User: How can a small helical binder grip a surface where acidic side chains lie among hydrophobic patches, spread across a sheet and its neighbouring helices? The target is the Sporulation initiation phosphotransferase B C-terminal domain-containing protein from Aeribacillus.

Target sequence: MADQRERWSIVDALSHSRHDWMNKLQLIKGHLSLKKYDRVKEIIDEIVVDAKQESKLCNLNMPSFAELLLTYNWKGHLLILDYEVLGEAMDCSSLDEEMFHFTTDLFQILNQNIDKKQENHITVTLELFKTENNVRFFYDFNGILTDDKTLLTFLKQYQSDAITIQQIHFDTYEFTLMVSKS

Starting minibinder, 65 residues: MSLSRTERGRLLRRARRLYRRILRAARDGGEDSRVAARRLEFRYRRVIRRLSAFEDQEVLRALRA

Predicted structure:
Amino acid sequence: MADQRERWSIVDALSHSRHDWMNKLQLIKGHLSLKKYDRVKEIIDEIVVDAKQESKLCNLNMPSFAELLLTYNWKGHLLILDYEVLGEAMDCSSLDEEMFHFTTDLFQILNQNIDKKQENHITVTLELFKTENNVRFFYDFNGILTDDKTLLTFLKQYQSDAITIQQIHFDTYEFTLMVSKS
Amino acid sequence: MSLSRTERGRLLRRARRLYRRILRAARDGGEDSRVAARRLEFRYRRVIRRLSAFEDQEVLRALRA
Repeated sequence: MADQRERWSIVDALSHSRHDWMNKLQLIKGHLSLKKYDRVKEIIDEIVVDAKQESKLCNLNMPSFAELLLTYNWKGHLLILDYEVLGEAMDCSSLDEEMFHFTTDLFQILNQNIDKKQENHITVTLELFKTENNVRFFYDFNGILTDDKTLLTFLKQYQSDAITIQQIHFDTYEFTLMVSKS
Repeated sequence: MSLSRTERGRLLRRARRLYRRILRAARDGGEDSRVAARRLEFRYRRVIRRLSAFEDQEVLRALRA
């Protein structure tokens, strides 16, 4: 077993998860105390949506990729991650290792090349097309790059038999790309 | 900490751009256009969540006072 990924103890993961739930509960209690009931409902709805998205991510047979996304925000990175899974669950096991490696490298480059004086966010949208047996991964960065040349070089030079990087697009505070199954 | 004033301004402009793109995608139809619209709506919701974080911090501060 040549495992090159850091492993988390289950105790560490449960501790981070508890911290997240405690923060959500404190926010709900705060808004309840101020009688802001509409905002409480919105927060609860957001929690439910997030839980459903987590379940969908975990049902794709992509254990390495899912672990990366689920634990990313607990590791003190400058980059803040959100994700969404659109479409009906399907088996994506053939893409697990390649998507894990590409995403790990992409996020590392972003963390090394973003302005530290404000929040920088990346969202990952998994688009599932079960009928066509197809899946796409849409990445949307929002923030400030201090240097885009390393990122562009990485994307242009990335070679894979399993995935194709396309639709690279830059705007003032945003860049996007799509990763498709080859 | 929550958003700076400058970051908040950028988020508001992004929200307006995303909203216009959502309206454009809604006119086009088709399954690829529907997927694109859902993607834009997700991005819009995340921008709104970030803007709400500032207001949520005000609530937490009020309770600590």

Expert: It has to balance pairing charges with covering nonpolar surface, since burying a charge without a partner is costly. Every structure and outcome here is a prediction, with no measured affinity behind it.

User: The first trial is R39W. Binder R39 lies against target T125 and F138 and forms a salt bridge with E127, close to the like charge of R136. What happens?

Expert: The variant is predicted to bind worse, so the start remains the running best. Tryptophan still covers target T125 and F138 but cannot pair with E127. Losing that pairing may outweigh any relief from repulsion.

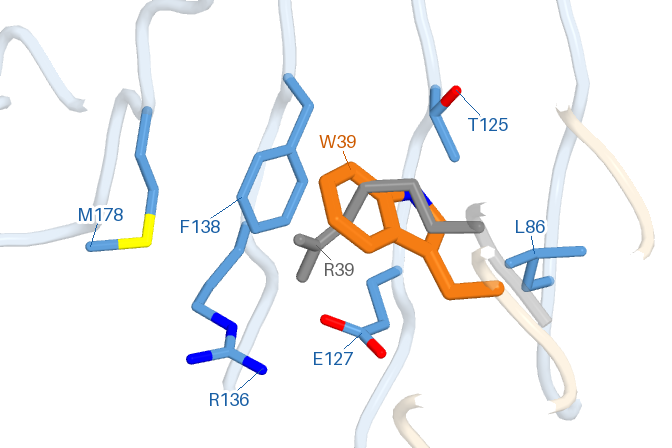
R39W near target T125, E127 and F138, with the old side chain gray, the new one orange and target residues blue. Here and below, any dashes link polar atoms that lie close in one sampled model; the text counts only contacts that most of the models share.

User: What about R50Q? Binder R50 forms a salt bridge with target E119, and both rests on and hydrogen-bonds to H121.

Expert: It is a predicted loss and is dropped. Glutamine preserves the contacts with target H121 but gives up the salt bridge. A neutral amide seems an incomplete substitute for arginine's guanidinium group.

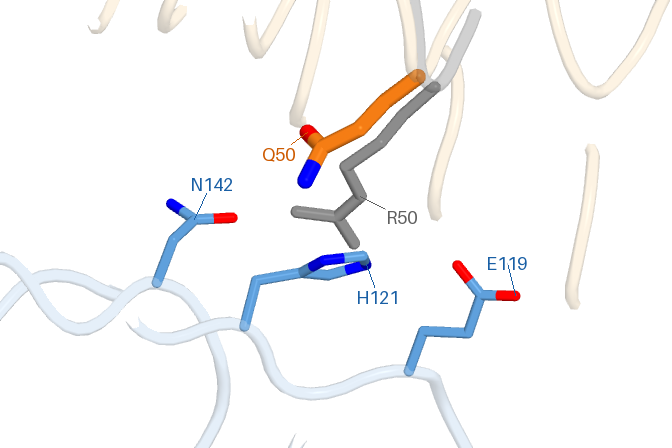
R50Q beside target E119, H121 and N142.

User: In the binder's first helix, R10 leans on target Y173. How does R10V fare?

Expert: It is predicted to bind far worse, and arginine stays. No reliable placement emerges, so there are no new contacts to interpret. Short, beta-branched valine may lack reach or suit the helix poorly.

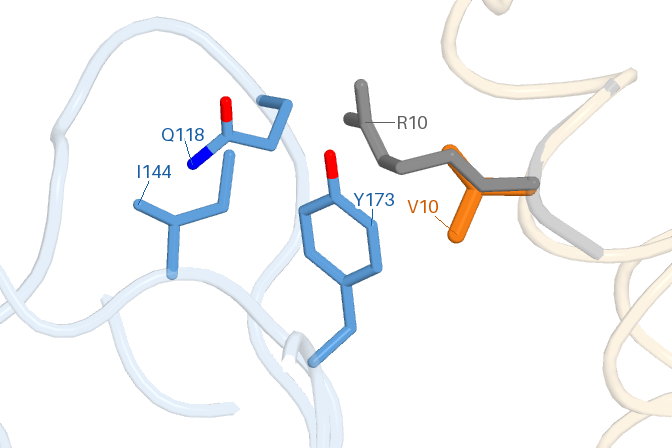
R10V laid onto the earlier design's pose, near target Q118 and Y173.

User: Binder V35, in the second helix, touches target F129. What does V35R do?

Expert: The modelled interface improves, making this the running best. Arginine keeps the contact with target F129 and extends to E127, although R136 is nearby. Elsewhere, binder R21 gains a salt bridge with target E174. Longer reach toward an acidic part of the sheet plausibly helps.

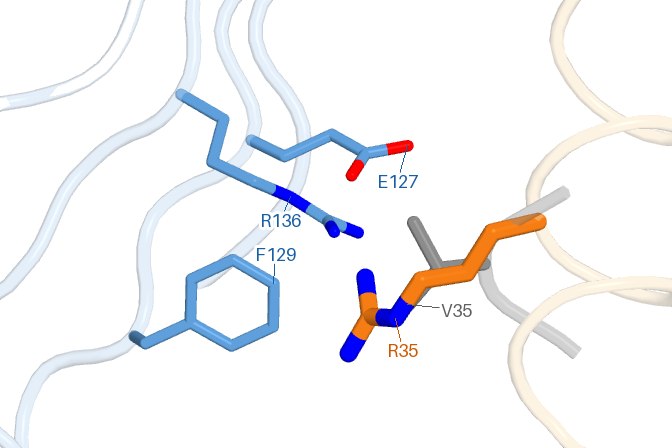
V35R with target E127, F129 and R136.

User: In that design, binder R50 lies against target E119 and pairs with its charge. What about R50K?

Expert: The predicted loss is large, so R50 remains. Lysine pairs with target E119 and touches H121, while binder R35 loses contact with target E127. These changes hardly explain the size of the loss, but they suggest that positive charge alone is insufficient here.

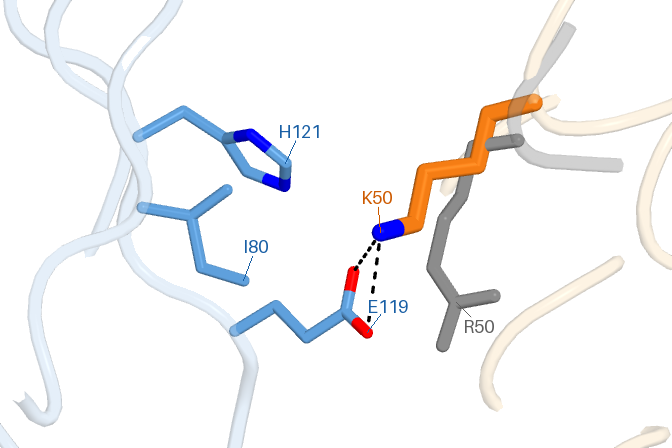
R50K near target E119 and H121.

User: Binder R21, in the first helix, has that salt bridge with target E174. What follows from R21Y?

Expert: The modelled interface deteriorates sharply, and the replacement is discarded. Tyrosine finds no lasting partner. Binder R14 picks up target E174, apparently without compensating, so a positive charge at position 21 may suit this acidic neighbourhood.

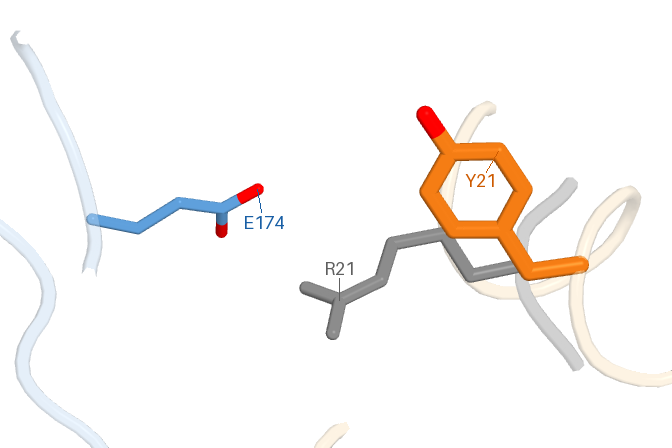
R21Y with target E174.

User: S52Q/L60M changes the far end of the second helix. Binder S52 only grazes the target's R39, and binder L60 sits on target L27. What is the result?

Expert: The pair brings a predicted gain and joins V35R in the running best. Binder Q52 now rests against target R39, while binder M60 spans target Q26 and L27. Longer side chains may fit the target's helical region more closely, though neither replacement can be credited alone.

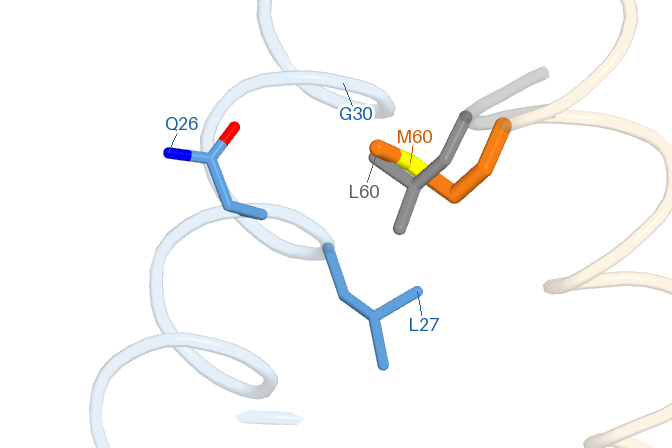
L60M against target Q26, L27 and G30.

User: Binder R10 now contacts target Q118. How does R10Q compare?

Expert: Predicted binding is about the same, and the running best keeps R10. Glutamine also lies against target Q118. Taken with valine, this suggests that a flexible, helix-friendly side chain matters more here than charge.

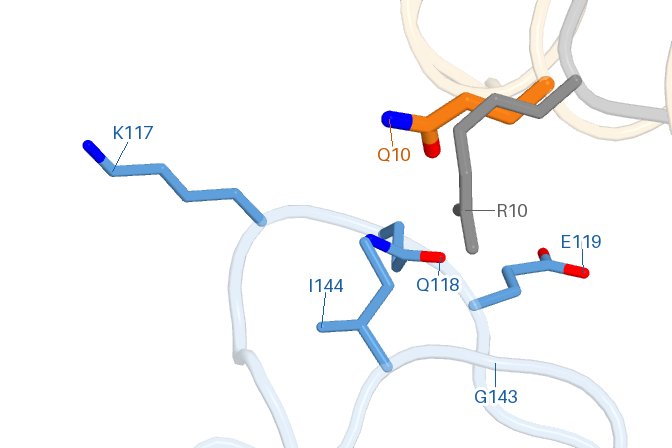
R10Q near target K117, Q118 and E119.

User: What about F42M/M60Q? Binder F42 covers target D82, Y83, E84 and T123, and binder M60 meets target Q26 and L27.

Expert: Together they give a large predicted loss, and neither is kept. Binder M42 touches only target E84, and binder Q60 only target L27. Salt bridges from binder R46 to target D50 and from binder R49 to target E46 also disappear. Thinner packing and lost pairings may both contribute, but the replacements' effects cannot be separated.

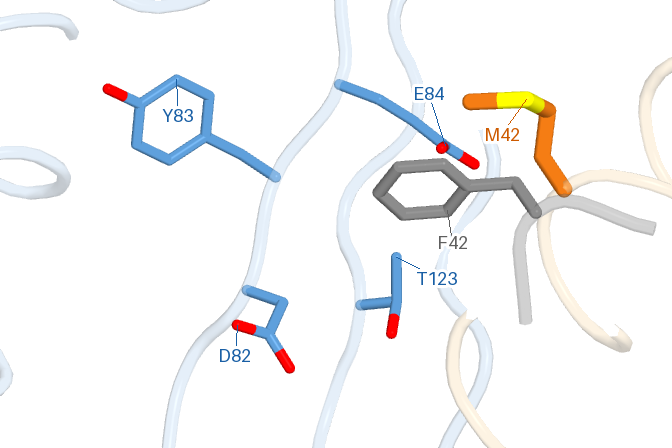
F42M over target D82, Y83, E84 and T123.

User: Binder R38 rests on target L86, while binder R39 contacts target T125 and F138 and pairs with E127. What does R38F/R39M do?

Expert: This variant is predicted to bind much worse and is set aside. Binder F38 still meets target L86, and binder M39 touches target T125, E127 and F138, but the salt bridge is gone and the binder shifts. As with R39W, a neutral residue facing target E127 may be costly, though F38 could share the blame.

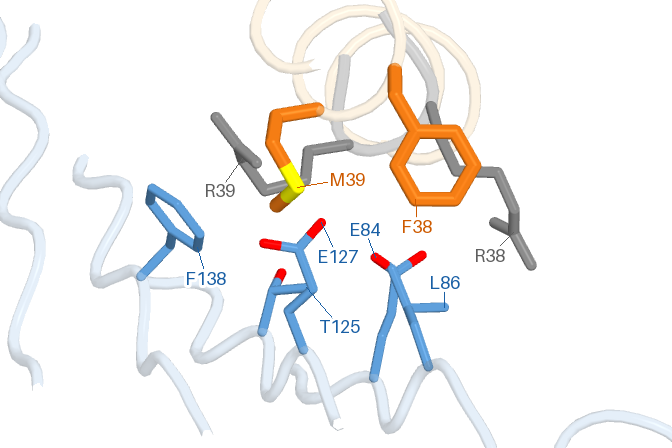
R38F/R39M with target L86, T125, E127 and F138.

User: And F42V, with binder F42 still spread over target D82, Y83, E84 and T123?

Expert: It is predicted to bind better, and V42 enters the running best. Valine contacts target E84 and L86. Binder R14 gains salt bridges with target D140 and E174, and binder R10 returns to target Y173, while binder R21 loses its pairing. A compact side chain may let the helices settle differently on the sheet.

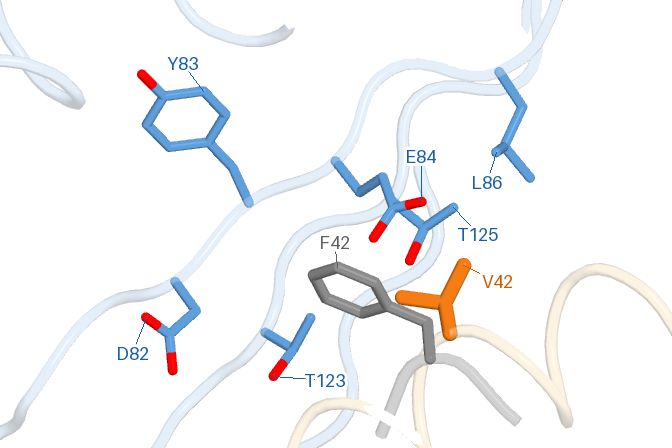
F42V among target D82, Y83, E84, L86 and T123.

User: Binder R35 now touches target F129 and pairs with E132, near R136. Binder R49 lies on target E46 and pairs with D50. How does R35Y/R49H turn out?

Expert: The modelled interface deteriorates greatly, so both arginines stay. Binder Y35 contacts target E127, and binder H49 has no stable partner. The lost salt bridges are a likely cause, with each replacement's share unknown.

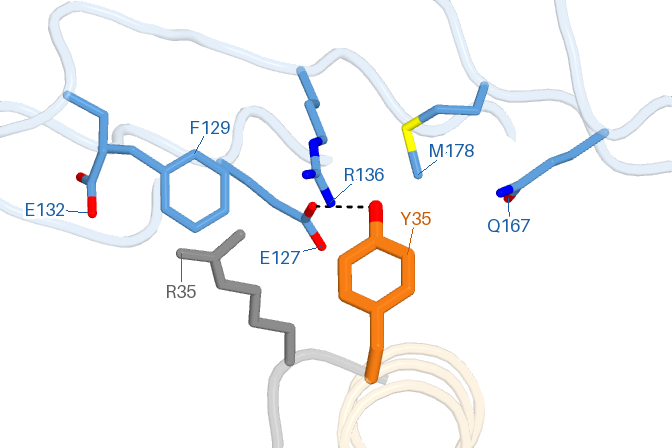
R35Y near target E127, F129, E132 and R136.

User: What about E31Q/M60I? Binder E31 sits near the like charge of target E132, and binder M60 now touches target L27 and G30.

Expert: The prediction is essentially unchanged, and neither is carried forward. Binder Q31 just brushes target E132, while binder I60 retains target L27. Reduced repulsion might offset reduced packing, or both might matter little.

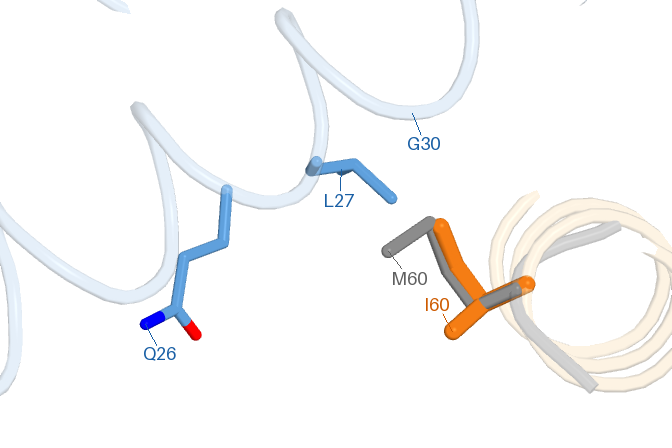
M60I beside target Q26, L27 and G30.

User: Binder M1, in the terminal loop, has no persistent contact with the target. Does M1S change anything?

Expert: Predicted binding stays about level, so M1 remains. Serine only skims target E119, probably too lightly to matter.

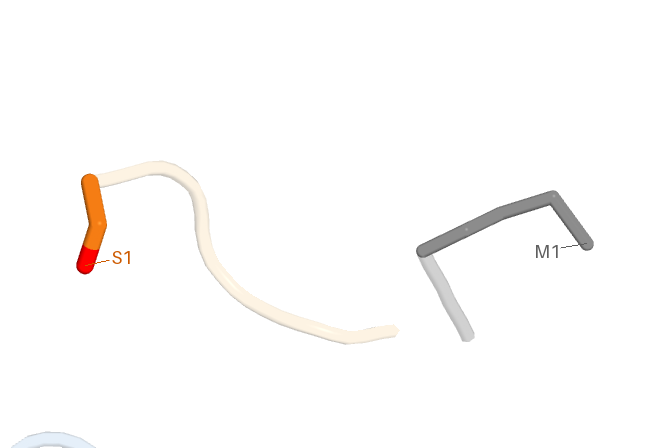
M1S with the old binder laid onto the new pose and no target residue close enough to draw.

User: Binder R14 pairs with target D140 and E174 and touches N142. Binder V42 meets target E84 and L86. What comes of R14Y/V42Y?

Expert: A large predicted loss leaves the running best as it is. Binder Y14 keeps target N142 but loses the salt bridges. Binder Y42 lies against target Y83, E84 and T123 and hydrogen-bonds to the Y83 backbone. Lost charge at 14, restored bulk at 42, or both could be responsible.

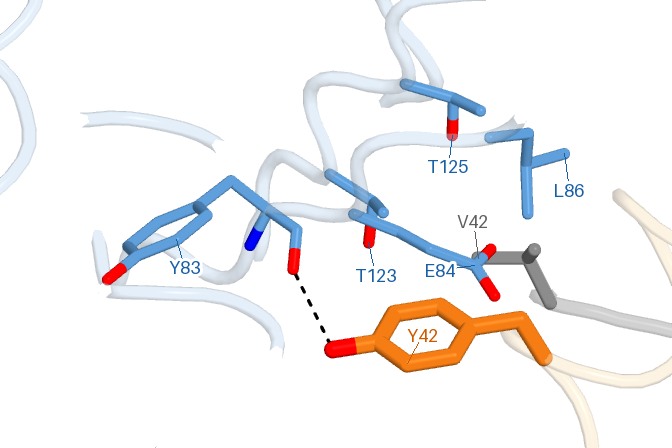
V42Y with target Y83, E84, L86 and T123.

User: Binder R50 currently rests on target H121 and hydrogen-bonds to it and to N142. How about R50T?

Expert: It is predicted to bind far worse and is not adopted. Threonine scarcely reaches target E119 and H121, and the hydrogen bonds vanish. Since glutamine and lysine also fall short, this position seems to need arginine's combination of length and hydrogen-bond donors.

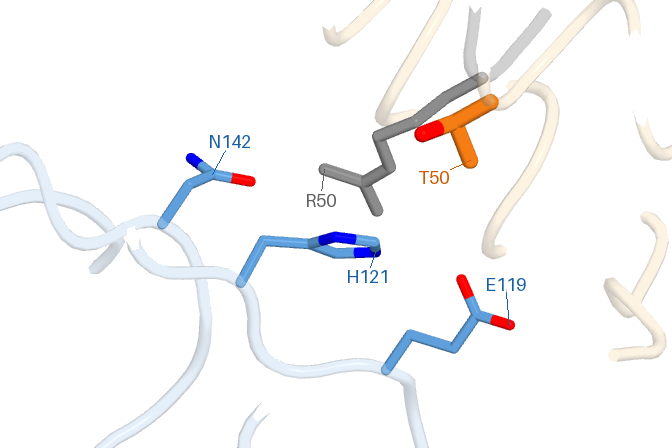
R50T near target E119, H121 and N142.

User: What happens with M60W, where binder M60 touches target L27 and G30?

Expert: The modelled interface is neither clearly better nor worse, and methionine stays. Tryptophan spreads over target N23, Q26 and L27. This patch appears to accommodate extra bulk without rewarding it.

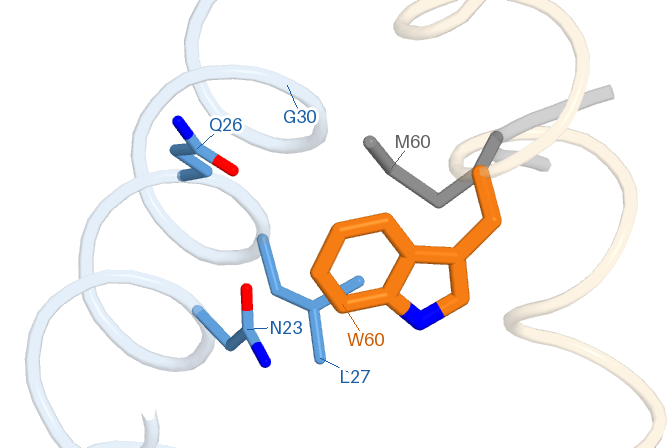
M60W against target N23, Q26, L27 and G30.

User: Binder R43 lies on target F138 and D140, with salt bridges to D140 and E174. What does R43H give?

Expert: It gives a predicted loss, so R43 is retained. Histidine touches target T123 and D140 and hydrogen-bonds to D140, but the salt bridges go, as does the one from binder R14 to target D140. A shorter, mostly neutral side chain probably complements this acidic cluster less well.

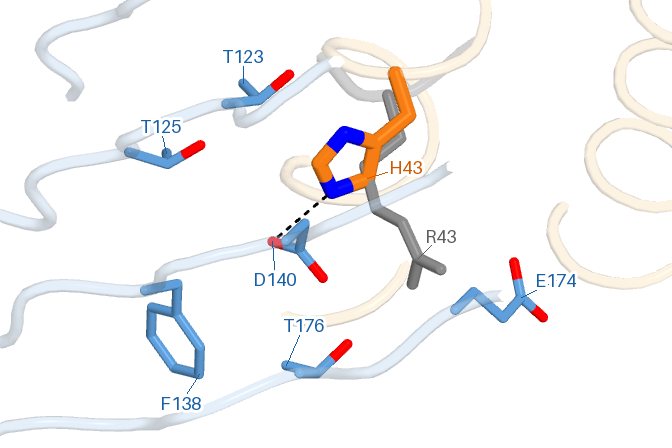
R43H among target T123, F138, D140 and E174.

User: Which design is best overall?

Expert: The one carrying V35R/F42V/S52Q/L60M. It is predicted to bind far better than the start, and its interface is modelled with confidence.

Its sequence: MSLSRTERGRLLRRARRLYRRILRAARDGGEDSRRAARRLEVRYRRVIRRLQAFEDQEVMRALRA

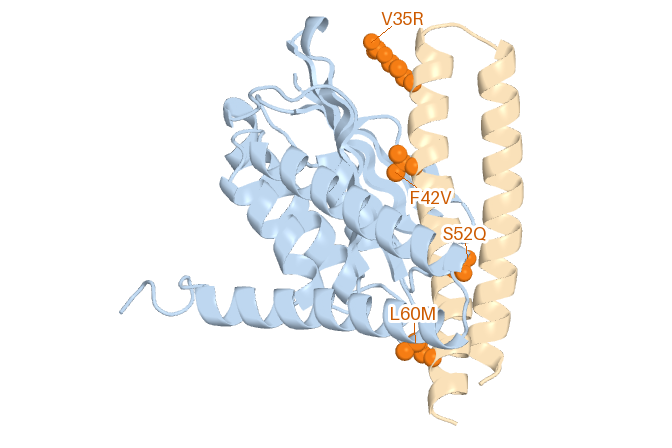
The whole final complex, with the target pale blue, the binder pale orange and side chains that differ from the start as orange spheres.

User: What does this target want from a binder?

Expert: The predictions favor arginines that lie across the sheet and reach its acidic and polar groups. Single replacements support binder R35 near target F129 and E132, binder R39 at target E127, binder R43 at target D140 and E174, and binder R50 at target H121 and N142. They also support binder R21, although its salt bridge is absent from the final model. Binder R14, R38 and R49 look useful, but that evidence comes only from paired replacements.

Binder position 42 favors compact valine over phenylalanine beside target E84 and L86, and binder position 10 accepts arginine or glutamine. Against the target's helices, binder Q52 and M60 are favored together, and position 60 appears to tolerate other hydrophobic side chains on target L27.

The predictions argue against trading charge-paired arginines for aromatic or other neutral residues, placing valine at binder position 10, or assuming that lysine can stand in for binder R50.